The site on SspI, a small acid-soluble spore protein from Cohnella, poses a mixed chemical problem. Its helices present a hydrophobic patch, a row of acidic side chains and an arginine, so a nanobody has to cover a greasy surface while coping with charges of both signs. Every structure and outcome here is computed, judged at the predicted interface rather than measured.

Target: MKSTMSLREAIIYRVKDNSRDELREVIQDSVGNAEVLLPGLGVLFEMIWTHSPDEDRERMVKVLYEQIHKDDSAKSI

Starting nanobody: QVQLQESGGGLVQAGGSLTLSCAVSGLTSDDYAMGWFRQAPGKEREFVAAIRLNRGRTYYTDSVKGRFTISRDNAKNTVFLQMNSLKPEDTAVYYCAALGPGLFRSVRRPENYPYWGQGTQVTVSS

In silico complex, binder last:
């Protein structure tokens, strides 16, 4: 008997029947929201990453790198 | 406990306007979504519009885009649906609903909403 779902199971269950537009909306609603939601975003990102080709992964890493380092000149002191 | 009460329904001629109100009490945070759904006779309840209270993002079914506007008044704990250019096809009982915390649930699905008002009738005559 399963009385408790894992986080991965819970998030997948909530979104499994969503349309592409609904998936976009739930991601957008989670961004910049309460930090307790970050693990749920992590589940969705893990699915995207795992099933993305290398070129898409590299684009995602490039965006992340650029955001992390956008203020490097301001931190040189 | 979350409680919802709709008002503002009535009879209006096609092309007319109505504003529905939903008085909301019992919200424990600002991460709820408030939705409007409608049910015509013999049909299932369908999504009309929703608003996420914390960031104000709004959502509409395609058939009402450009005609209906969802909004809120935080000072009065009220959610509104401004309905313009009404058509006979808009005739239905309109329900206010609340979708609590626990994001990653689409605002468009009535089964995701645990809290519902009693409904207000809107009738659009041709």
């Amino acid at each position: 008997m399963k009385s408790t779902m894992s986080l991965r199971e819970a998030i997948i269950y909530r979104v499994k029947d969503n349309s592409r537009d609904e998936l976009r909306e739930v991601i957008q609603d989670s961004v910049g929201n309460a930090e307790v939601l970050l693990p749920g975003l992590g589940v969705l990102f893990e699915m995207i990453w795992t099933h993305s080709p290398d070129e898409d992964r590299e684009r995602m890493v490039k965006v992340l790198y650029e955001q992390i380092h956008k203020d490097d000149s301001a931190k040189s002191i | 406990q979350v409680q919802l009460q709709e008002s503002g329904g009535g009879l209006v001629q096609a092309g007319g306007s109505l504003t529905l109100s939903c008085a909301v009490s019992g919200l424990t945070s600002d991460d709820y979504a408030m939705g409007w759904f409608r049910q015509a006779p013999g049909k299932e309840r369908e999504f009309v519009a929703a608003i996420r209270l914390n960031r104000g993002r709004t959502y509409y079914t395609d058939s009402v885009k450009g005609r209906f506007t969802i909004s809120r008044d935080n000072a009065k704990n009220t959610v509104f649906l401004q309905m313009n250019s009404l058509k006979p096809e808009d005739t239905a009982v309109y329900y206010c609903a609340a979708l609590g915390p626990g994001l990653f649930r689409s605002v468009r699905r009535p089964e995701n909403y645990p809290y519902w008002g009693q409904g207000t009738q809107v009738t659009v005559s041709s």

Numbering is sequential along each chain, not an antibody scheme, and all substitutions are in the nanobody. In this first lead, CDR2's R52 and R57 form salt bridges with target D29. In CDR3, F104 sits in the hydrophobic patch, while R108 and R109 pair with target E25 and E22.

## Round 1: R52K/R57Q

Predicted affinity is lower with R52K/R57Q. No reliable pose emerges, so the explanation is an inference: both arginines paired with target D29, and glutamine has no charge while lysine offers fewer hydrogen-bonding geometries.

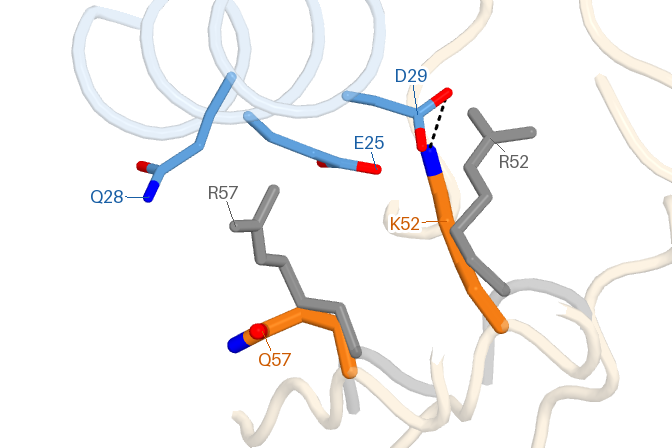
R52K/R57Q beside target E25, Q28 and D29, with old side chains gray, new ones orange and target residues blue. Throughout, dashed lines are the polar contacts of just the one model drawn; the text counts only contacts that most of the models share.

## Round 2: R52Y/R57Y/F104Y/R108V

R52Y/R57Y/F104Y/R108V is far less likely to bind, by the model, and has no dependable pose. It removes the arginines facing target D29 and E25 and adds a hydroxyl to the ring in the hydrophobic patch. Any of these could be costly.

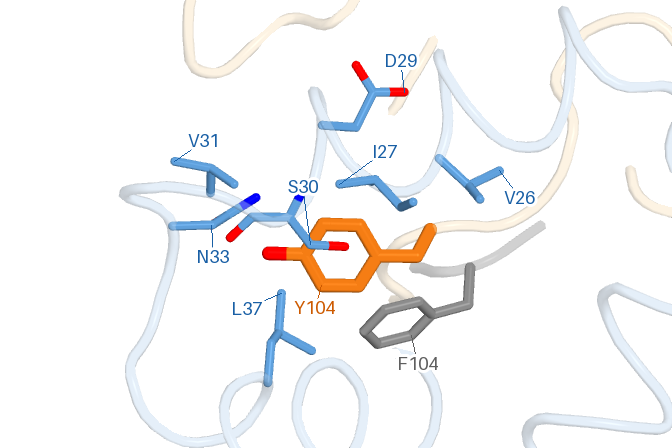
F104Y laid onto the earlier pose, near target V26, S30 and L37.

## Round 3: R55L/F104W

R55L/F104W is expected to hurt. Tryptophan keeps phenylalanine's contacts and also reaches target R14 and V26, but binder S106 trades its hydrogen bond with E22 for one with E25. Leucine gives up the bond to target V31's backbone. Perhaps the bigger ring displaces CDR3, though either substitution could be responsible.

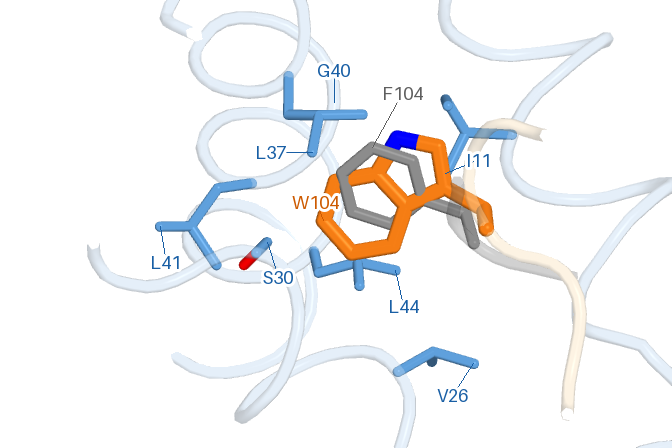
F104W among target I11, V26, L37 and L44.

## Round 4: F104N/R108G

With F104N/R108G, predicted affinity drops sharply. The model cannot place this variant with confidence. Asparagine is probably a poor stand-in for a ring touching target I11, L37, L41 and L44, and glycine cannot pair with E25.

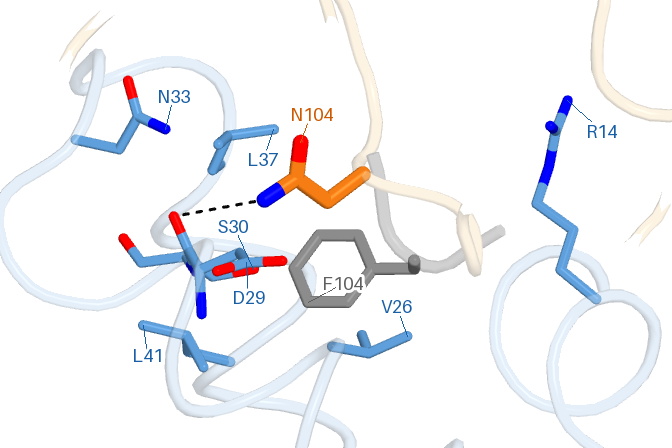
F104N near target V26, S30, L37 and L41.

## Round 5: F104N/R109K

F104N/R109K is also expected to hurt badly, again without a trustworthy pose. Lysine preserves the charge facing target E22, so suspicion falls on the polar amide at 104, although arginine's hydrogen bond to the D17 backbone may matter too.

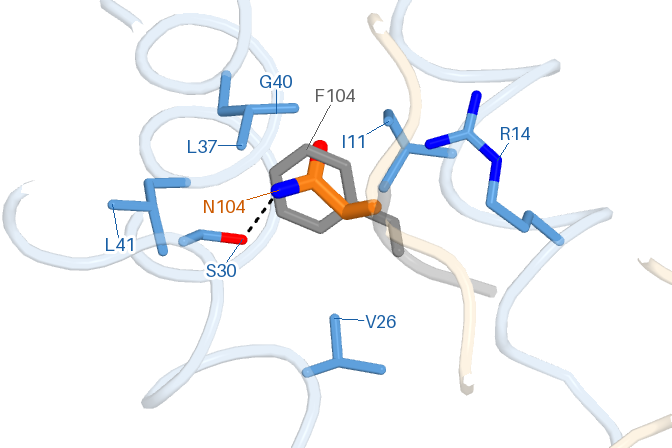
F104N near target I11, V26, L37 and L41.

## Round 6: F104P/R105S

Predicted affinity is higher with F104P/R105S, which becomes the current lead. Binder R105 sat close to target R14, positive against positive, whereas serine hydrogen-bonds to it. Proline still touches target I11, S30, L37 and G40 but no longer reaches L41 or L44, and binder L103 now rests against I11 and R14. Relieved repulsion and a stiffer loop are both plausible causes, and this pair cannot separate them.

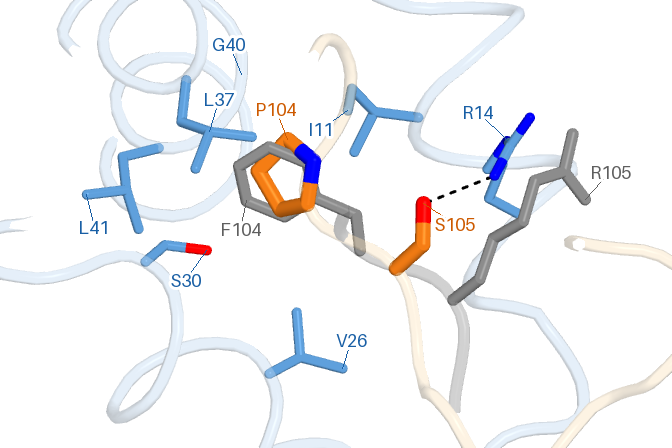
F104P/R105S with target I11, R14, S30 and L37.

## Round 7: R55K/P101K

R55K/P101K leaves predicted affinity about the same, so the lead stands. K55 keeps the hydrogen bond to target V31's backbone but drops the one to D29's. K101 leans on target V36, which proline only grazed. Either both positions are tolerant or small effects cancel.

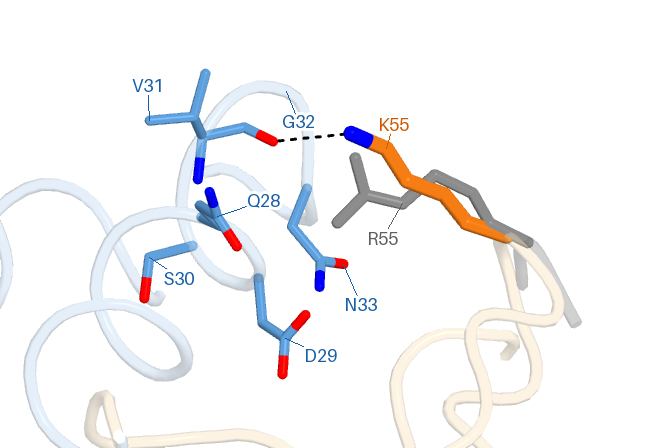
R55K beside target D29, V31 and G32.

## Round 8: P101I/L103E

The model rates P101I/L103E less likely to bind. E103 forms a salt bridge with target R14 and I101 touches L37, yet binder S105 loses its hydrogen bond to R14. A carboxylate against target I11 may cost more in shed water than the new ion pair repays.

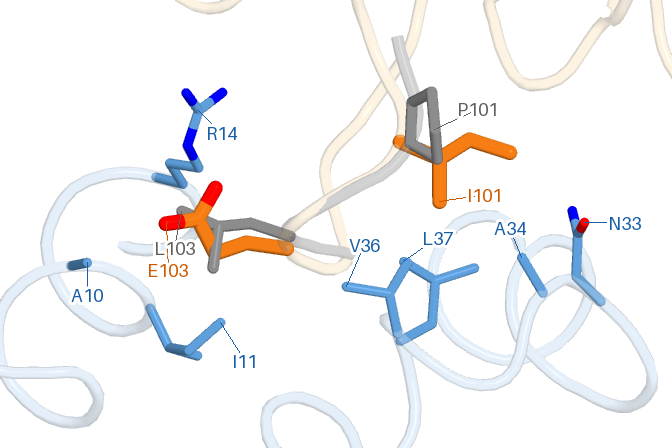
P101I/L103E near target I11, R14, V36 and L37.

## Round 9: R52F/L103P

Predicted affinity is much lower for R52F/L103P, and no convincing complex appears. Phenylalanine cannot replace the salt bridge to target D29. Proline shortens the side chain that covered I11 and R14, and may also distort the loop.

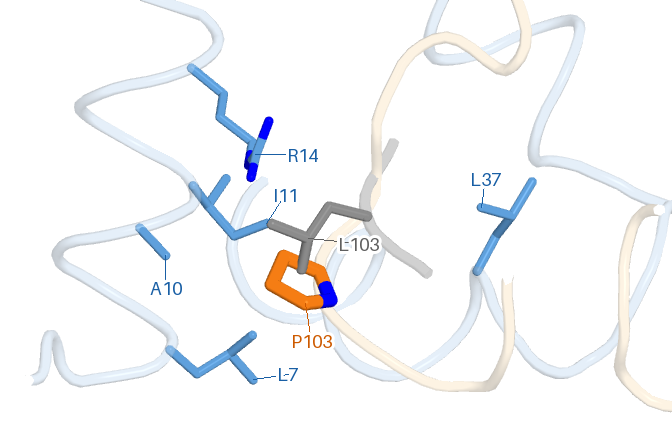
L103P near target A10, I11 and R14.

## Round 10: N54F/R108P

N54F/R108P is expected to do serious harm. The lead's hydrogen bond to target N33 and salt bridge to E25 both lose their binder partners. With no reliable pose, I can only suspect the missing charge, or proline's constraint on CDR3.

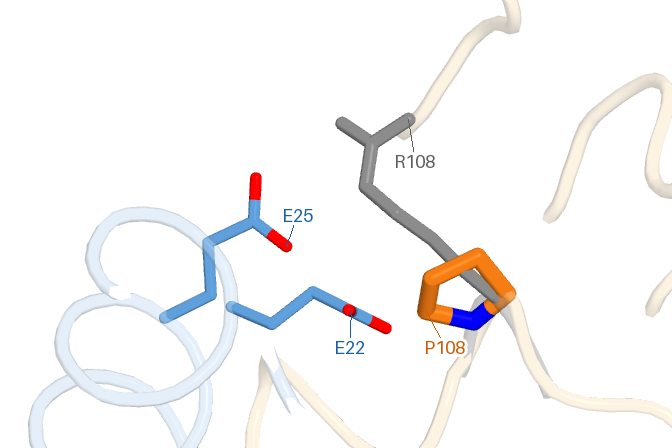
R108P laid onto the earlier pose, beside target E22 and E25.

## Round 11: L103P/P104L

L103P/P104L makes binding far less likely, by the model. L104 reaches target V15, V26 and L44 but leaves S30 and L37. P103 picks up L37 but gives up I11, and binder S105 no longer bonds to R14. The order of these two residues seems to matter, since the composition is unchanged.

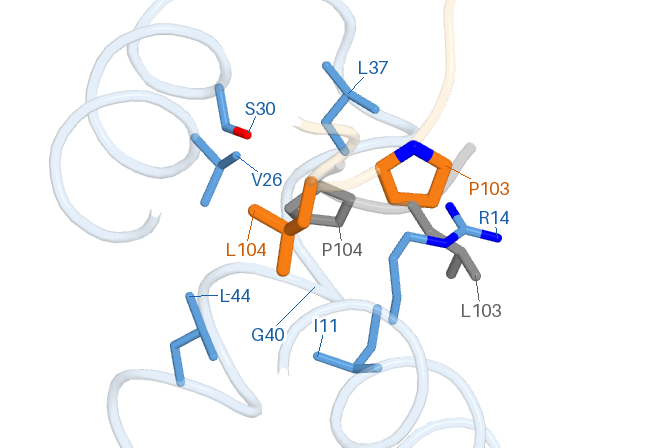
L103P/P104L among target I11, R14, V26, L37 and L44.

## Round 12: S106Y/N112Y

S106Y/N112Y lowers predicted affinity. Y106 lies across target E22, E25 and V26 but loses serine's hydrogen bond to E22. Y112 stays against target R14 and adds a bond to its backbone. Bulk at 106 is my guess at the cause, though the substitutions are not separated.

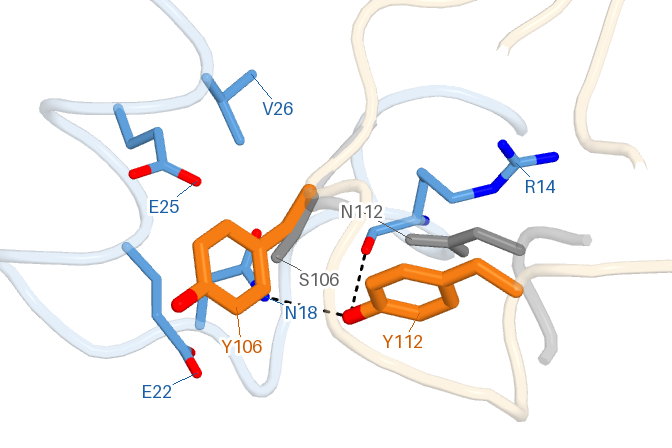
S106Y/N112Y near target R14, E22, E25 and V26.

## Round 13: G100A/P104L

Predicted affinity falls steeply with G100A/P104L. Position 100 has no consistent target contact before or after, while L104 again exchanges target S30 and L37 for V15, V26 and L44. The repeat suggests that leucine seats the loop poorly, although alanine could also alter its shape.

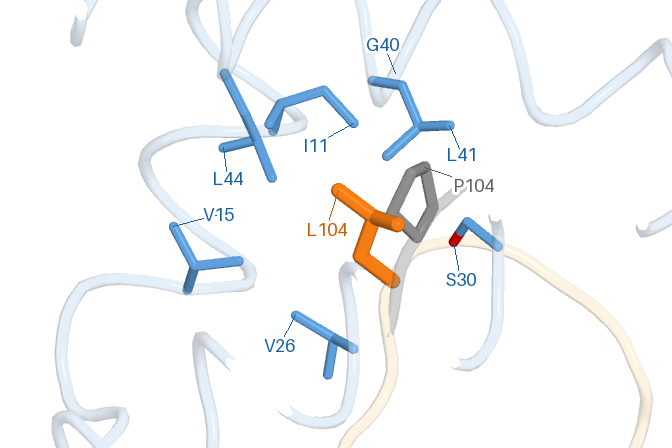
P104L among target I11, V15, V26 and L44.

## Round 14: R55K/P104I

R55K/P104I is expected to hurt. Isoleucine gains target V26 and L41 but loses I11 and L37, and K55 behaves as in round 7. Because R55K was part of that neutral pair, losing the proline is the likelier cause.

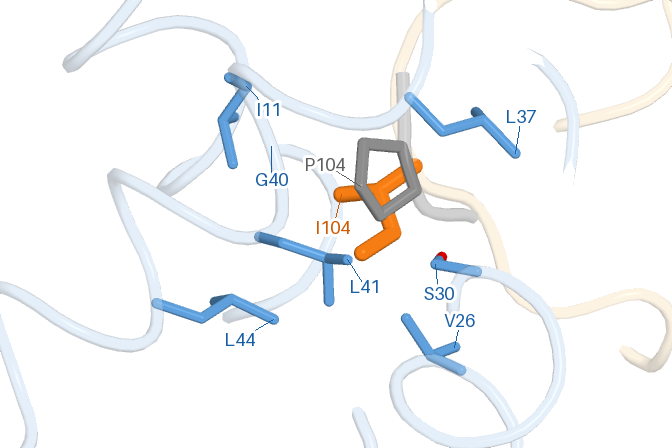
P104I among target I11, V26, L37 and L41.

## Round 15: D31N/N54L/G102H/L103M

D31N/N54L/G102H/L103M is more likely to bind, by the model, and takes over as the current lead. N31 still touches target A34, H102 only brushes V36 and L37, and M103 covers I11 and R14 as leucine did. L54 rests on target N33 instead of hydrogen-bonding to it. These contacts do not explain the gain or single out a substitution.

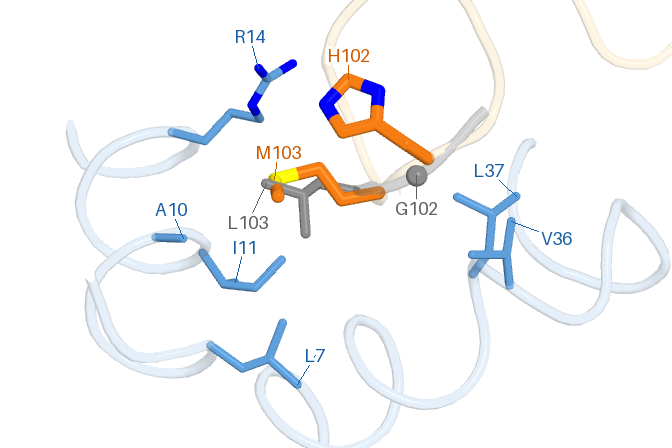
G102H/L103M near target I11, R14, V36 and L37.

## Round 16: S106G/R108K/R109P/N112G

Predicted affinity is far lower with S106G/R108K/R109P/N112G, which yields no credible pose. The side chains that held target E22, D17 and R14 from this stretch are gone, and only lysine's charge remains for E25. New glycines and a proline may also reshape CDR3.

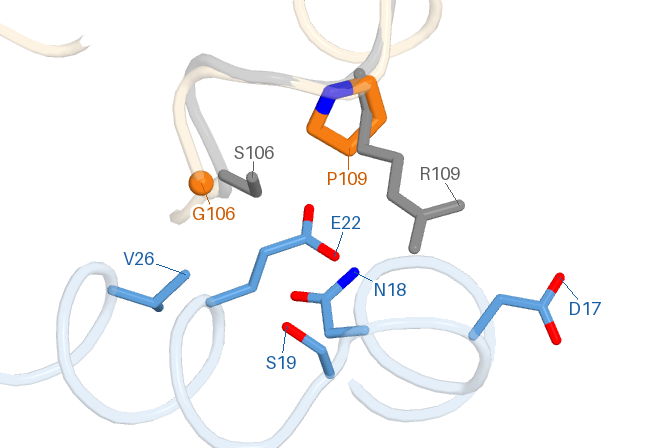
S106G/R109P laid onto the earlier pose, near target D17, N18 and E22.

## Round 17: N31D/M103S

N31D/M103S is expected to hurt severely. Serine only skims target I11, R14 and L37, where methionine packed against I11 and R14. D31 still touches target A34 and merely restores a residue from earlier leads, so lost hydrophobic cover at 103 is the more plausible cause.

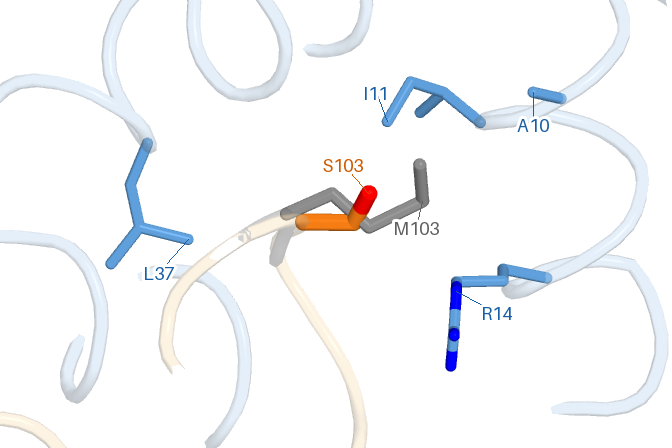
M103S near target A10, I11, R14 and L37.

## Round 18: R55N/M103S/P104L/S106P

The model finds R55N/M103S/P104L/S106P much less likely to bind and settles on no firm pose. It combines M103S and P104L, both seen in poor variants, with removal of the hydroxyl bonded to target E22 and the arginine bonded to the V31 and G32 backbone. The blame cannot be apportioned.

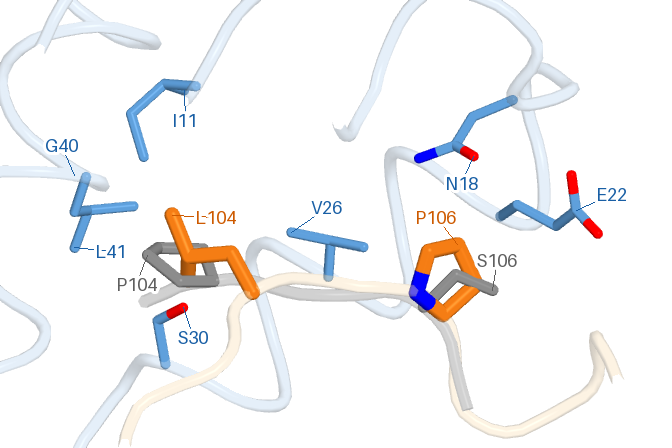
P104L/S106P near target I11, E22, V26 and L41.

## Round 19: Y59S/N112W

Y59S/N112W raises predicted affinity and becomes the current lead. W112 lies against target Y13 as well as R14, a reasonable setting for a broad aromatic ring. S59 gives up tyrosine's packing and its bond to target D29 but hydrogen-bonds to E25, and binder R52 now pairs with E25 too. Either substitution, or both, could supply the gain.

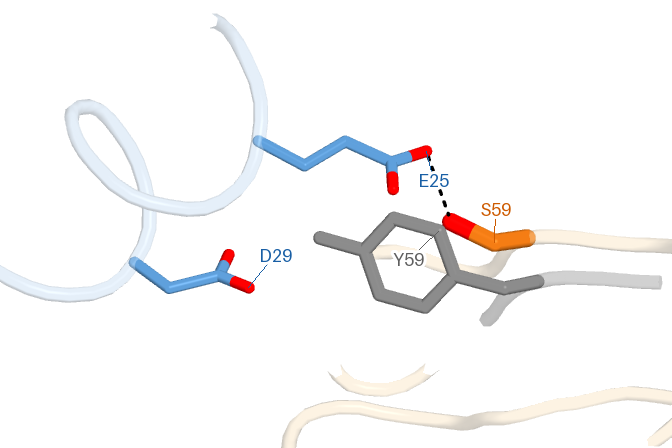
Y59S beside target E25 and D29.

## What this target wants

The best design overall is the round 19 lead, carrying the substitutions from rounds 6, 15 and 19. Its modelled interface is confident, and its predicted affinity is far higher than the starting nanobody's.

Final nanobody: QVQLQESGGGLVQAGGSLTLSCAVSGLTSDNYAMGWFRQAPGKEREFVAAIRLLRGRTSYTDSVKGRFTISRDNAKNTVFLQMNSLKPEDTAVYYCAALGPHMPSSVRRPEWYPYWGQGTQVTVSS

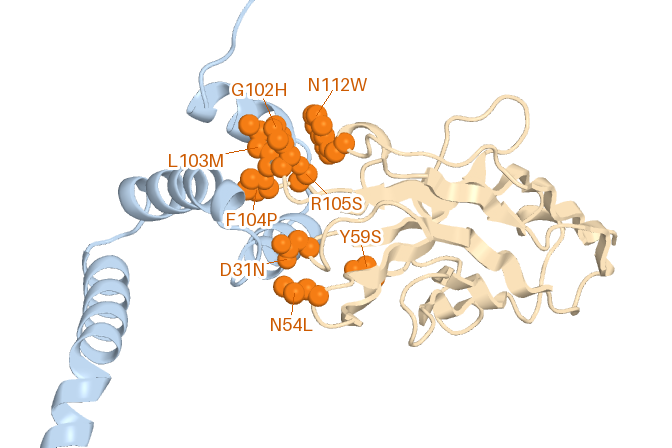
The whole final complex, with the target pale blue, the binder pale orange and side chains that differ from the start as orange spheres.

The predictions favor arginines along the target's acidic face: binder R52 and R57 for D29, R52 and R108 for E25, and R109 for E22 and D17. Every variant that replaced one of these fared worse, though always alongside other substitutions. Serines at 59 and 106 add hydrogen bonds to target E25 and E22.

At the hydrophobic patch, the predictions favor a compact proline at 104, against target I11, L37 and G40, with methionine or leucine at 103. Around target R14 they favor a neutral hydrogen-bonding serine at 105 and, in the best design, a tryptophan at 112 that also reaches Y13.

The choices to avoid, by the model, are polar residues or proline at 103, asparagine at 104, leucine or isoleucine in place of P104, and probably bulk at 106 or a positive charge at 105. Extra contacts alone are a poor guide, since variants with a wider reach or a new salt bridge still came out with lower predicted affinity.